# Designing a nanobody against a Rhodoferax DUF1653 protein

Our target is a DUF1653 domain-containing protein from Rhodoferax: MPPIPLNPDQCKPGVQLRHYKGGLYTVVGTCLIEATLELGVLYKPLQGDKQDTVWMRPLADMQEMVSTENGTVPRFVVIAEAE

Our starting nanobody, numbered sequentially: QVQLVESGGGPVEAGGSLRLSCAASGRTSSIKIMAWFRQAPGKEREFLSVLYLDHDLKSIADSVKGRFTMSRDPAKITVYLQMNGLKPEDTAVYYCAAANRIGGRNAGLGSAYDDWGQGTQVTVSS

The predicted pose of the binder on its target:
């Protein structure tokens, strides 16, 4: 499927993401950031094994536009939705 | 364009219980977050609880943890605040609030919310 923007309703286990530098990840869940009560997205490398570290970013950070040599692009895009 | 109506307030004796409801109407499909706040006379508005509707994530303020519980009706955009073990210091106007977006703001602050109800009075006698 074509890449689509990461929206709040797509922060579900099994959704696959691409970072603007090319890394591939899968969402494993969501959380609340205790200090701000903002939504946090939990994700891990798509190609990693089950021992890989789970990372967290605020959803707003994952949606930010990033300046690159080839233009301004979202930090993450969705490349596959959860089944 | 979202209307919120709180109900279920009233007088109650200390140690008693009340269940507040907040019914949403209008463009309710856009609501992403709902929260409860309260304001006692002469005090700043206090955050009580938040619920992220699509993620089923919630938080409750430490000051009322163990006594208050936020929940929702799965069939409609209605949230509840169950209040047990009520104390005179819980006397306040209780407000429901809603936001149509997630992120970029502290959800424990009133400024994160787009729509507010008019409030329902809770009065706890000793």
């Amino acid at each position: 499927m074509p890449p689509i923007p990461l929206n709040p309703d797509q922060c579900k286990p099994g959704v696959q993401l691409r970072h603007y530098k090319g890394g591939l990840y899968t969402v494993v869940g969501t959380c609340l950031i205790e200090a701000t009560l903002e939504l946090g997205v939990l994700y891990k490398p798509l190609q990693g094994d089950k021992q890989d570290t789970v990372w967290m970013r605020p959803l707003a950070d994952m949606q930010e536009m990033v300046s690159t040599e080839n233009g301004t692009v979202p930090r993450f895009v969705v490349i596959a939705e959860a089944e | 364009q979202v209307q919120l109506v709180e109900s279920g307030g009233g007088p109650v004796e200390a140690g008693g219980s009340l269940r507040l409801s907040c019914a949403a109407s209008g463009r309710t499909s856009s609501i992403k977050i709902m929260a409860w706040f309260r304001q006692a006379p002469g005090k700043e508005r206090e955050f009580l609880s938040v619920l992220y509707l699509d993620h089923d994530l919630k938080s409750i303020a430490d000051s009322v943890k163990g006594r208050f519980t936020m929940s929702r009706d799965p069939a409609k955009i209605t949230v509840y605040l169950q209040m047990n073990g009520l104390k005179p210091e819980d006397t306040a106007v209780y407000y429901c609030a809603a936001a149509n977006r997630i992120g970029g703001r502290n959800a424990g602050l009133g400024s994160a919310y787009d729509d507010w109800g008019q409030g329902t009075q809770v009065t706890v006698s000793s």

Nothing here comes from the bench: the structures are computed, and each outcome is a prediction based on the modelled interface.

## H55G/S59L/A107S

We begin with H55G/S59L/A107S, which is predicted to bind more weakly than the starting design. In CDR2, H55 hydrogen-bonds to the backbone of target P8 and touches T30 and L39, while S59 is peripheral. In CDR3, A107 pairs backbones with target T36 and rests on L37. Glycine gives up the histidine's side chain, but the variant has no reliable pose, so we cannot assign blame.

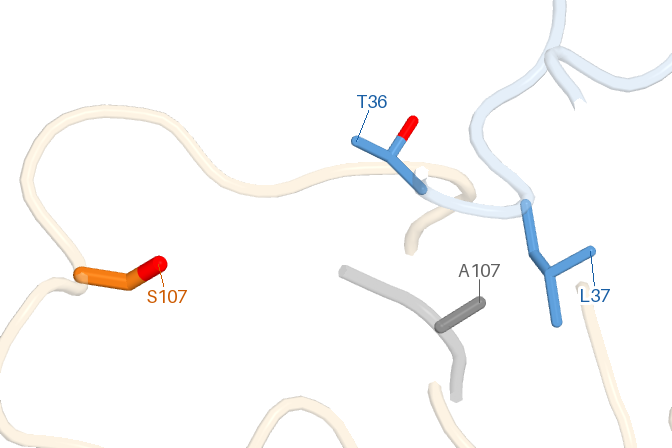
A107S overlaid on the earlier pose near T36 and L37, with the old side chain gray, the new one orange and target residues blue. These views use one predicted model apiece and draw its polar contacts as dashes; only those that persist from model to model count as bonds in the text.

## H55F

With H55F alone, predicted binding is about unchanged, and the starting design remains our incumbent. Phenylalanine loses the hydrogen bond but covers target P8, T30 and L39 and reaches C11. Perhaps nonpolar contact can stand in for that bond.

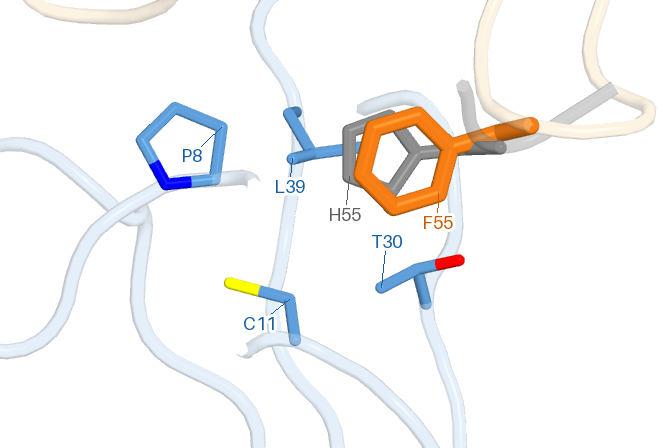
H55F with target P8, C11, T30 and L39.

## V50L/L57W/N106G

Next, V50L/L57W/N106G is expected to be a weaker binder. In the incumbent, V50 grazes target L37, L57 lies across T30, C31 and L32, and N106 touches T36. The larger CDR2 side chains might crowd the target, though no dependable pose is available to check.

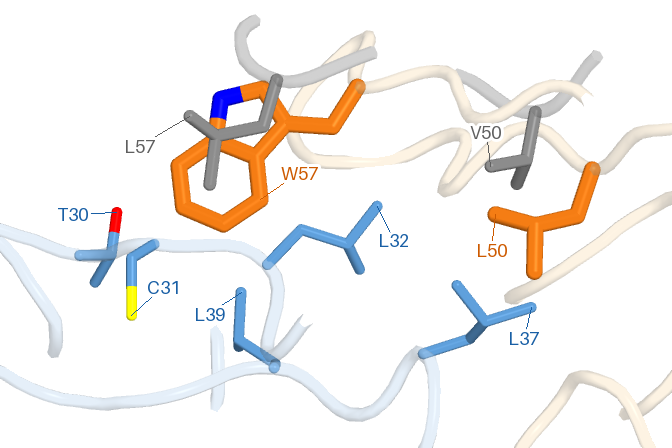
L57W and V50L near target T30, C31, L32 and L37.

## Y52F/I102Y

Y52F/I102Y is also predicted to bind more weakly. The binder's Y52 packs against target L32 and L39 and hydrogen-bonds to the L37 backbone, while I102 meets P8 and L39. The variant cannot be placed confidently; either the missing hydroxyl at 52 or the bulky ring at 102 could be responsible.

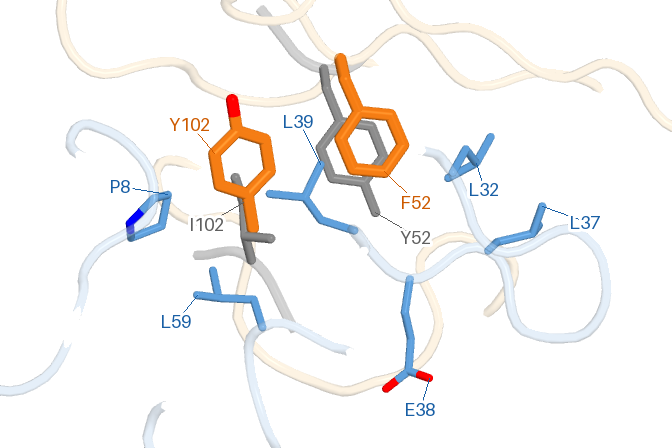
Y52F and I102Y near target P8, L32, L37 and L39.

## N106S/A107M

Now N106S/A107M, which is predicted to bind more tightly and becomes the incumbent. Both CDR3 positions keep their partners, target T36 and L37. Elsewhere, Y52 adds a hydrogen bond to the target's L39 backbone and H55 leaves T30. Methionine may cover L37 better than alanine does, but we cannot separate the two mutations.

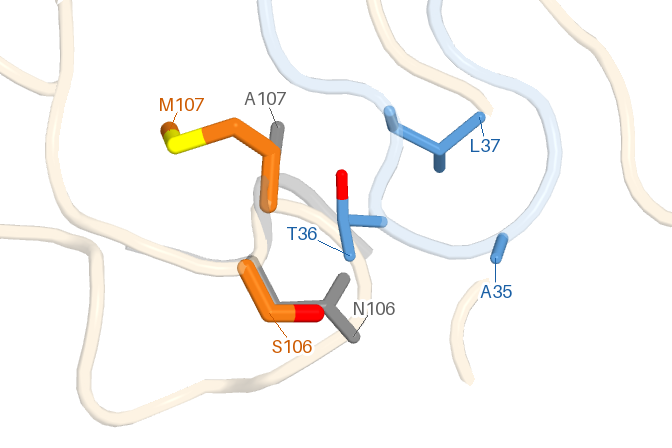
A107M and N106S beside target A35, T36 and L37.

## M107A/G108A

For M107A/G108A, we expect a far weaker binder, and no trustworthy pose emerges. Alanine shortens the side chain lying on target L37 and replaces a glycine that skims T36 and L37. Reduced packing and a stiffer loop are both possible causes.

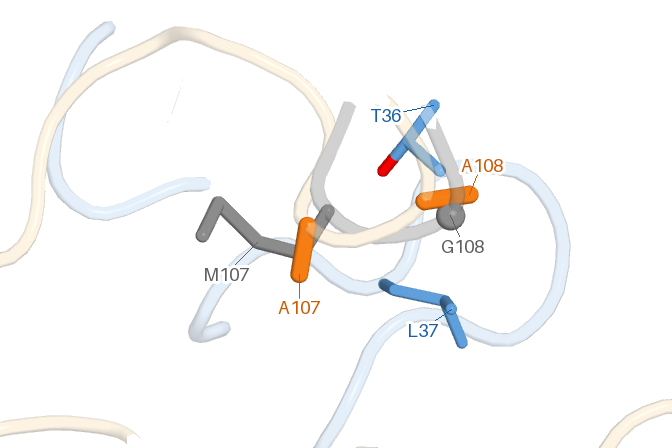
M107A and G108A near target T36 and L37.

## G108R

G108R by itself is expected to be a stronger binder, so we carry it forward. Where glycine hardly reached the target, arginine hydrogen-bonds to the backbones of E34 and A35 and lies against L37. Its long stem and polar tip seem well matched to a leucine beside exposed carbonyls. The binder's S59 also settles onto L37, although R105 loses its backbone bond to target E38.

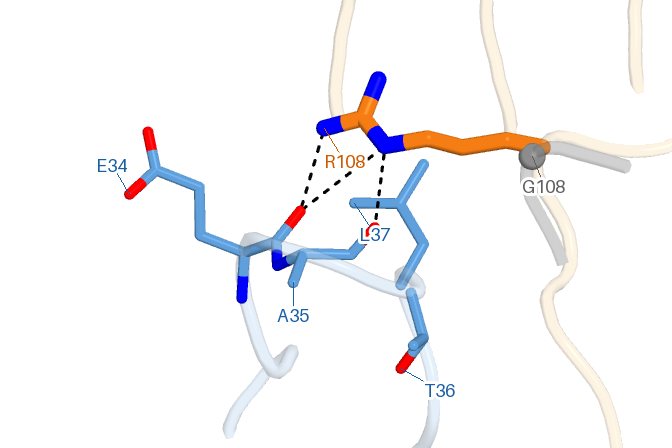
G108R with target E34, A35, T36 and L37.

## Y52F/G104S/R105K

Y52F/G104S/R105K is predicted to bind much more weakly and yields no convincing pose. In the incumbent, G104 bonds through its backbone to target E38, which R105 only brushes. Notice that we again remove the Y52 hydroxyl, and with it the means of bonding to the target's L37 backbone. That is suggestive, though Y52F never appears alone.

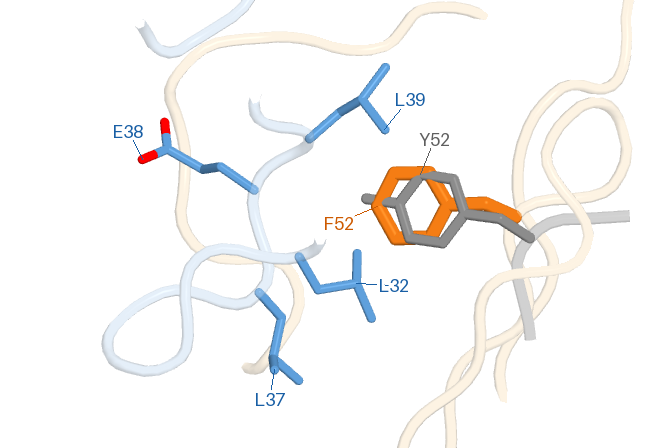
Y52F near target L32, L37, E38 and L39.

## G103K/G104K

G103K/G104K leaves predicted binding essentially level, and the incumbent stays. K103 remains marginal. K104 trades glycine's backbone bond to target E38 for packing on A60 and a salt bridge with E64, while I102 shifts from target L39 to A60. The gains and losses may simply cancel.

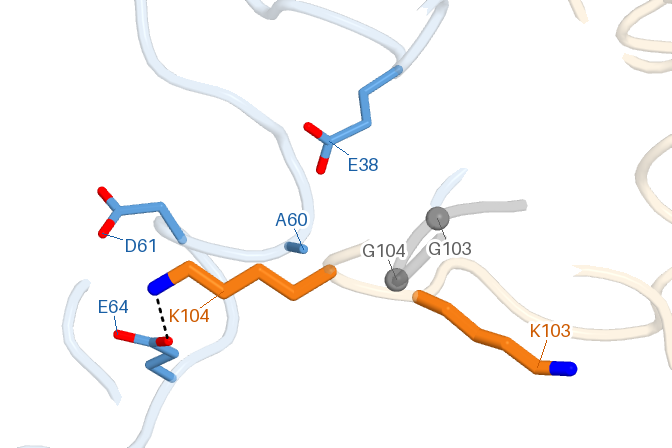
G104K and G103K near target E38, A60 and E64.

## G104F/S106T

A far weaker binder is expected from G104F/S106T. F104 also exchanges the bond to target E38 for contact with A60, but cannot form a salt bridge. T106 still touches target T36, yet lacks the hydrogen bond that serine makes to its backbone in the incumbent. These uncompensated polar losses may outweigh the new packing, including I102 on target L59.

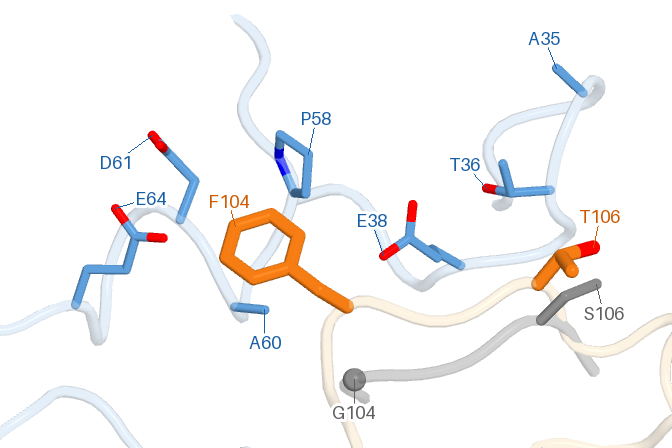
G104F and S106T near target T36, E38, A60 and E64.

## L57D/I102L/G103D

L57D/I102L/G103D is predicted to bind far more weakly, without a credible pose. Aspartate replaces the leucine covering target T30, C31 and L32, and another lands near target E38. Burying one charge and bringing the other toward a like charge could both hurt, as could reshaping I102 against target P8 and L39.

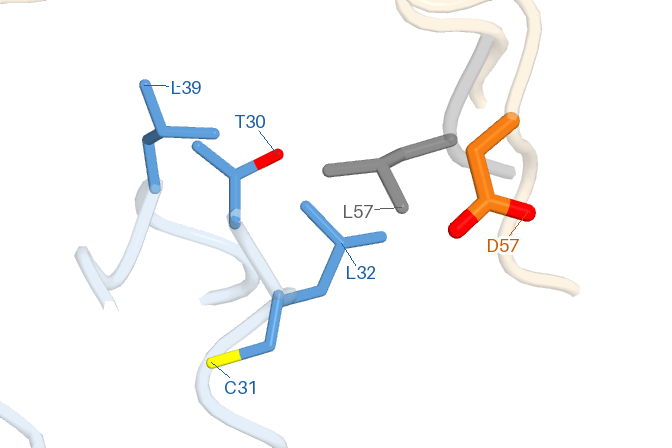
L57D overlaid on the earlier pose near target T30, C31 and L32.

## D54S/H55P/D56G

Back in CDR2, D54S/H55P/D56G is predicted to bind more tightly and takes over as incumbent. D54 sat close to the like-charged target D9; serine hydrogen-bonds to it and touches P8. P55 gives up histidine's bond to P8 but packs on target T30 and L39. Position 56 makes no lasting contact either way, and I102 gains target L59. Relief of repulsion is a plausible explanation, though the three mutations come together.

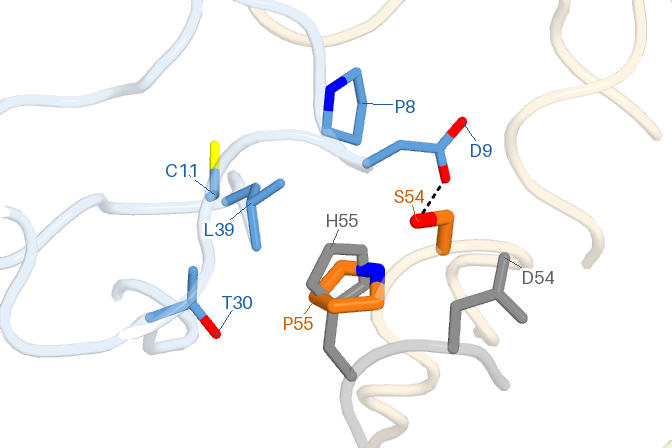
H55P and D54S with target P8, D9, T30 and L39.

## K32L/A99Q/L109G

With K32L/A99Q/L109G, we expect a weaker binder. None of these positions steadily touches the target, before or after, so direct contacts do not explain it. The loops may shift: P55 loses target T30 and G104 its bond to E38, while I102 gains A60.

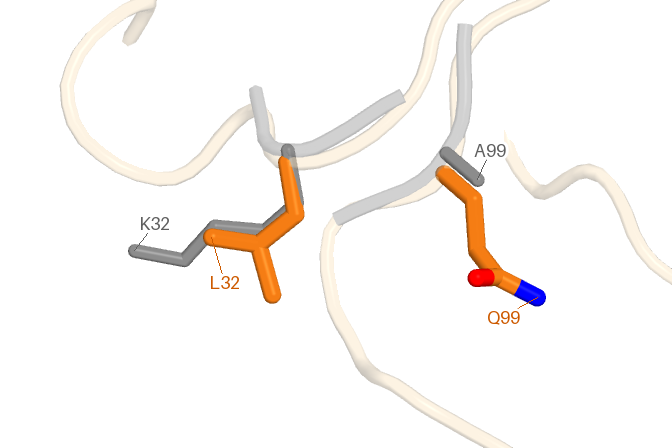
K32L and A99Q, with no target residue near enough to draw.

## V50Y/P55T/I102Q

V50Y/P55T/I102Q is expected to be a much weaker binder, with its placement uncertain. In the incumbent, V50 rests on target L37, P55 on T30 and L39, and I102 on P8 and L59. Larger or more polar side chains probably suit these mostly hydrophobic sites poorly.

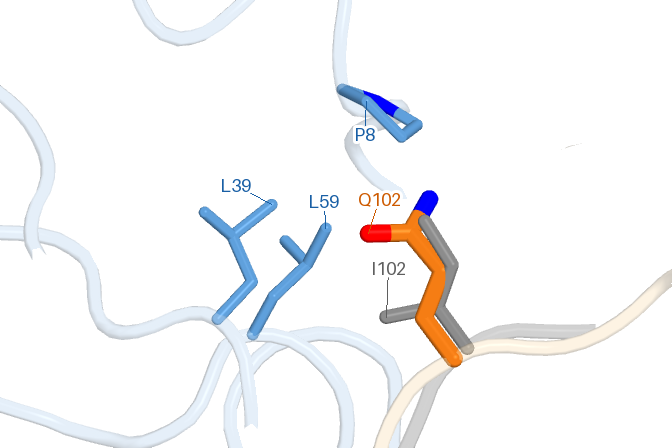
I102Q overlaid on the earlier pose near target P8, L39 and L59.

## L57W/I102V/R108Y

Predicted binding is far weaker for L57W/I102V/R108Y. W57 keeps leucine's partners and adds a hydrogen bond to target T30, and V102 still meets P8 and L59. However, Y108 retains the bond to the target's E34 backbone without the one to A35, and P55 loses T30 and L39. The tryptophan may displace that proline, though the contacts do not clearly explain so large a drop.

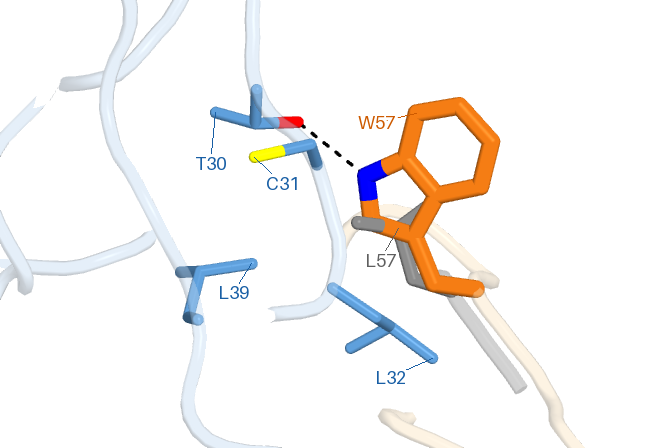
L57W with target T30, C31, L32 and L39.

## S59Y/I102T

S59Y/I102T is predicted to bind more weakly. Tyrosine touches target L37 just as serine does. T102 leaves target P8 and L59 for E38, and P55 slips off T30. The likely lesson is that position 102 prefers a nonpolar side chain, although tyrosine could share the blame.

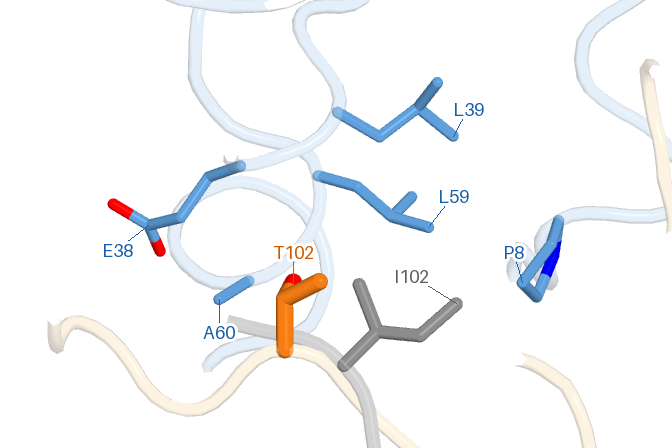
I102T near target P8, E38 and L59.

## K32L/S59G/G103N

K32L/S59G/G103N is expected to be a stronger binder, and we adopt it. This time the leucine at CDR1 position 32 reaches target P8. G59 eases off target L37, and N103 only grazes A60. Elsewhere, I102 adds target A60 and Q63, and S106 bonds to the T36 backbone, while the P55 contact with T30 and the G104 bond to E38 disappear. Since K32L also featured in a variant predicted to be weaker, any benefit from it seems to depend on context.

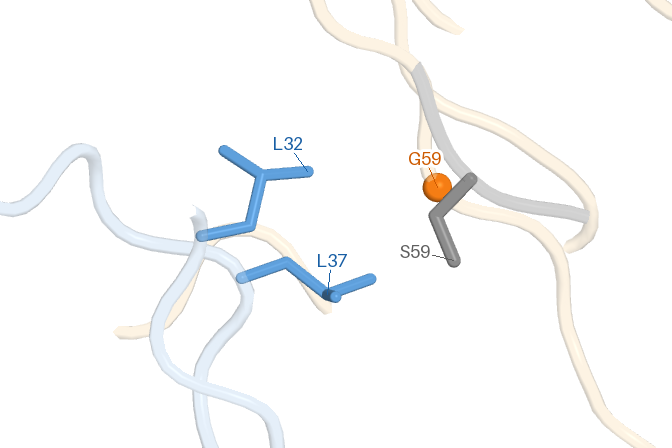
S59G near target L32 and L37.

## S54D/I102V/M107A

S54D/I102V/M107A is predicted to bind more weakly, so the incumbent stands. Aspartate returns a negative charge beside target D9. Valine keeps target L59 and A60 but no longer reaches P8 or Q63. A107 retains methionine's partners, target T36 and L37, with less side chain to offer. Each mutation could contribute.

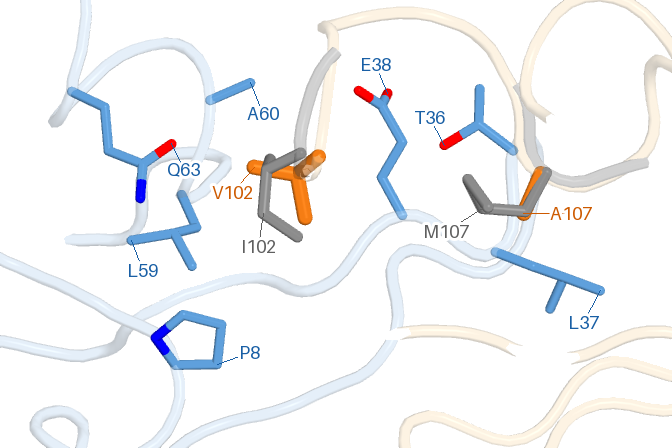
I102V and M107A near target P8, T36, L37, L59 and Q63.

## What this target wants

Our best design carries K32L/D54S/H55P/D56G/S59G/G103N/N106S/A107M/G108R. It is predicted to bind far more tightly than the start, with moderate confidence in the modelled interface.

Here is its sequence: QVQLVESGGGPVEAGGSLRLSCAASGRTSSILIMAWFRQAPGKEREFLSVLYLSPGLKGIADSVKGRFTMSRDPAKITVYLQMNGLKPEDTAVYYCAAANRINGRSMRLGSAYDDWGQGTQVTVSS

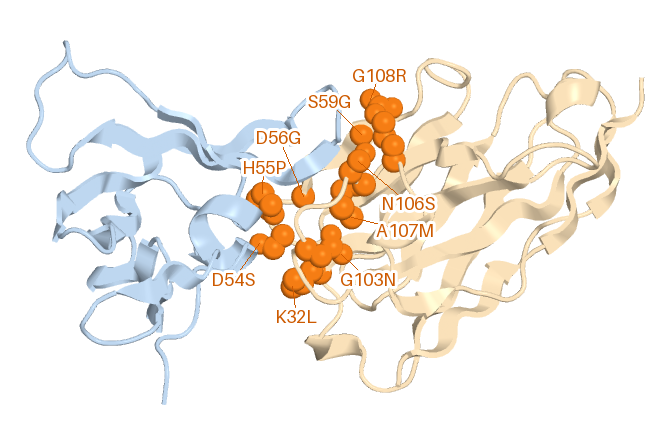
The final complex, with the target pale blue, the binder pale orange and side chains that differ from the start as orange spheres.

The predictions favor surrounding target L37 with the binder's F47, V50, M107 and R108, while hydrogen-bonding to the nearby target backbone. R108 reaches E34 and A35, S106 and the backbone of 107 hold T36, and the Y52 hydroxyl serves L37 and L39. Arginine at 108 has the clearest support, because it is tested alone.

They also favor nonpolar cover: L57 across target T30, C31 and L32, P55 on L39, leucine at 32 on P8, and I102 spanning P8, L59, A60 and Q63. Beside target D9, a small neutral residue at 54 looks preferable.

As for what to avoid, the predictions lean against acids at 54 and 57, larger residues at 50 and 57, removing the Y52 hydroxyl, shrinking M107 and replacing I102. Those warnings come from combined mutations, so each remains an inference.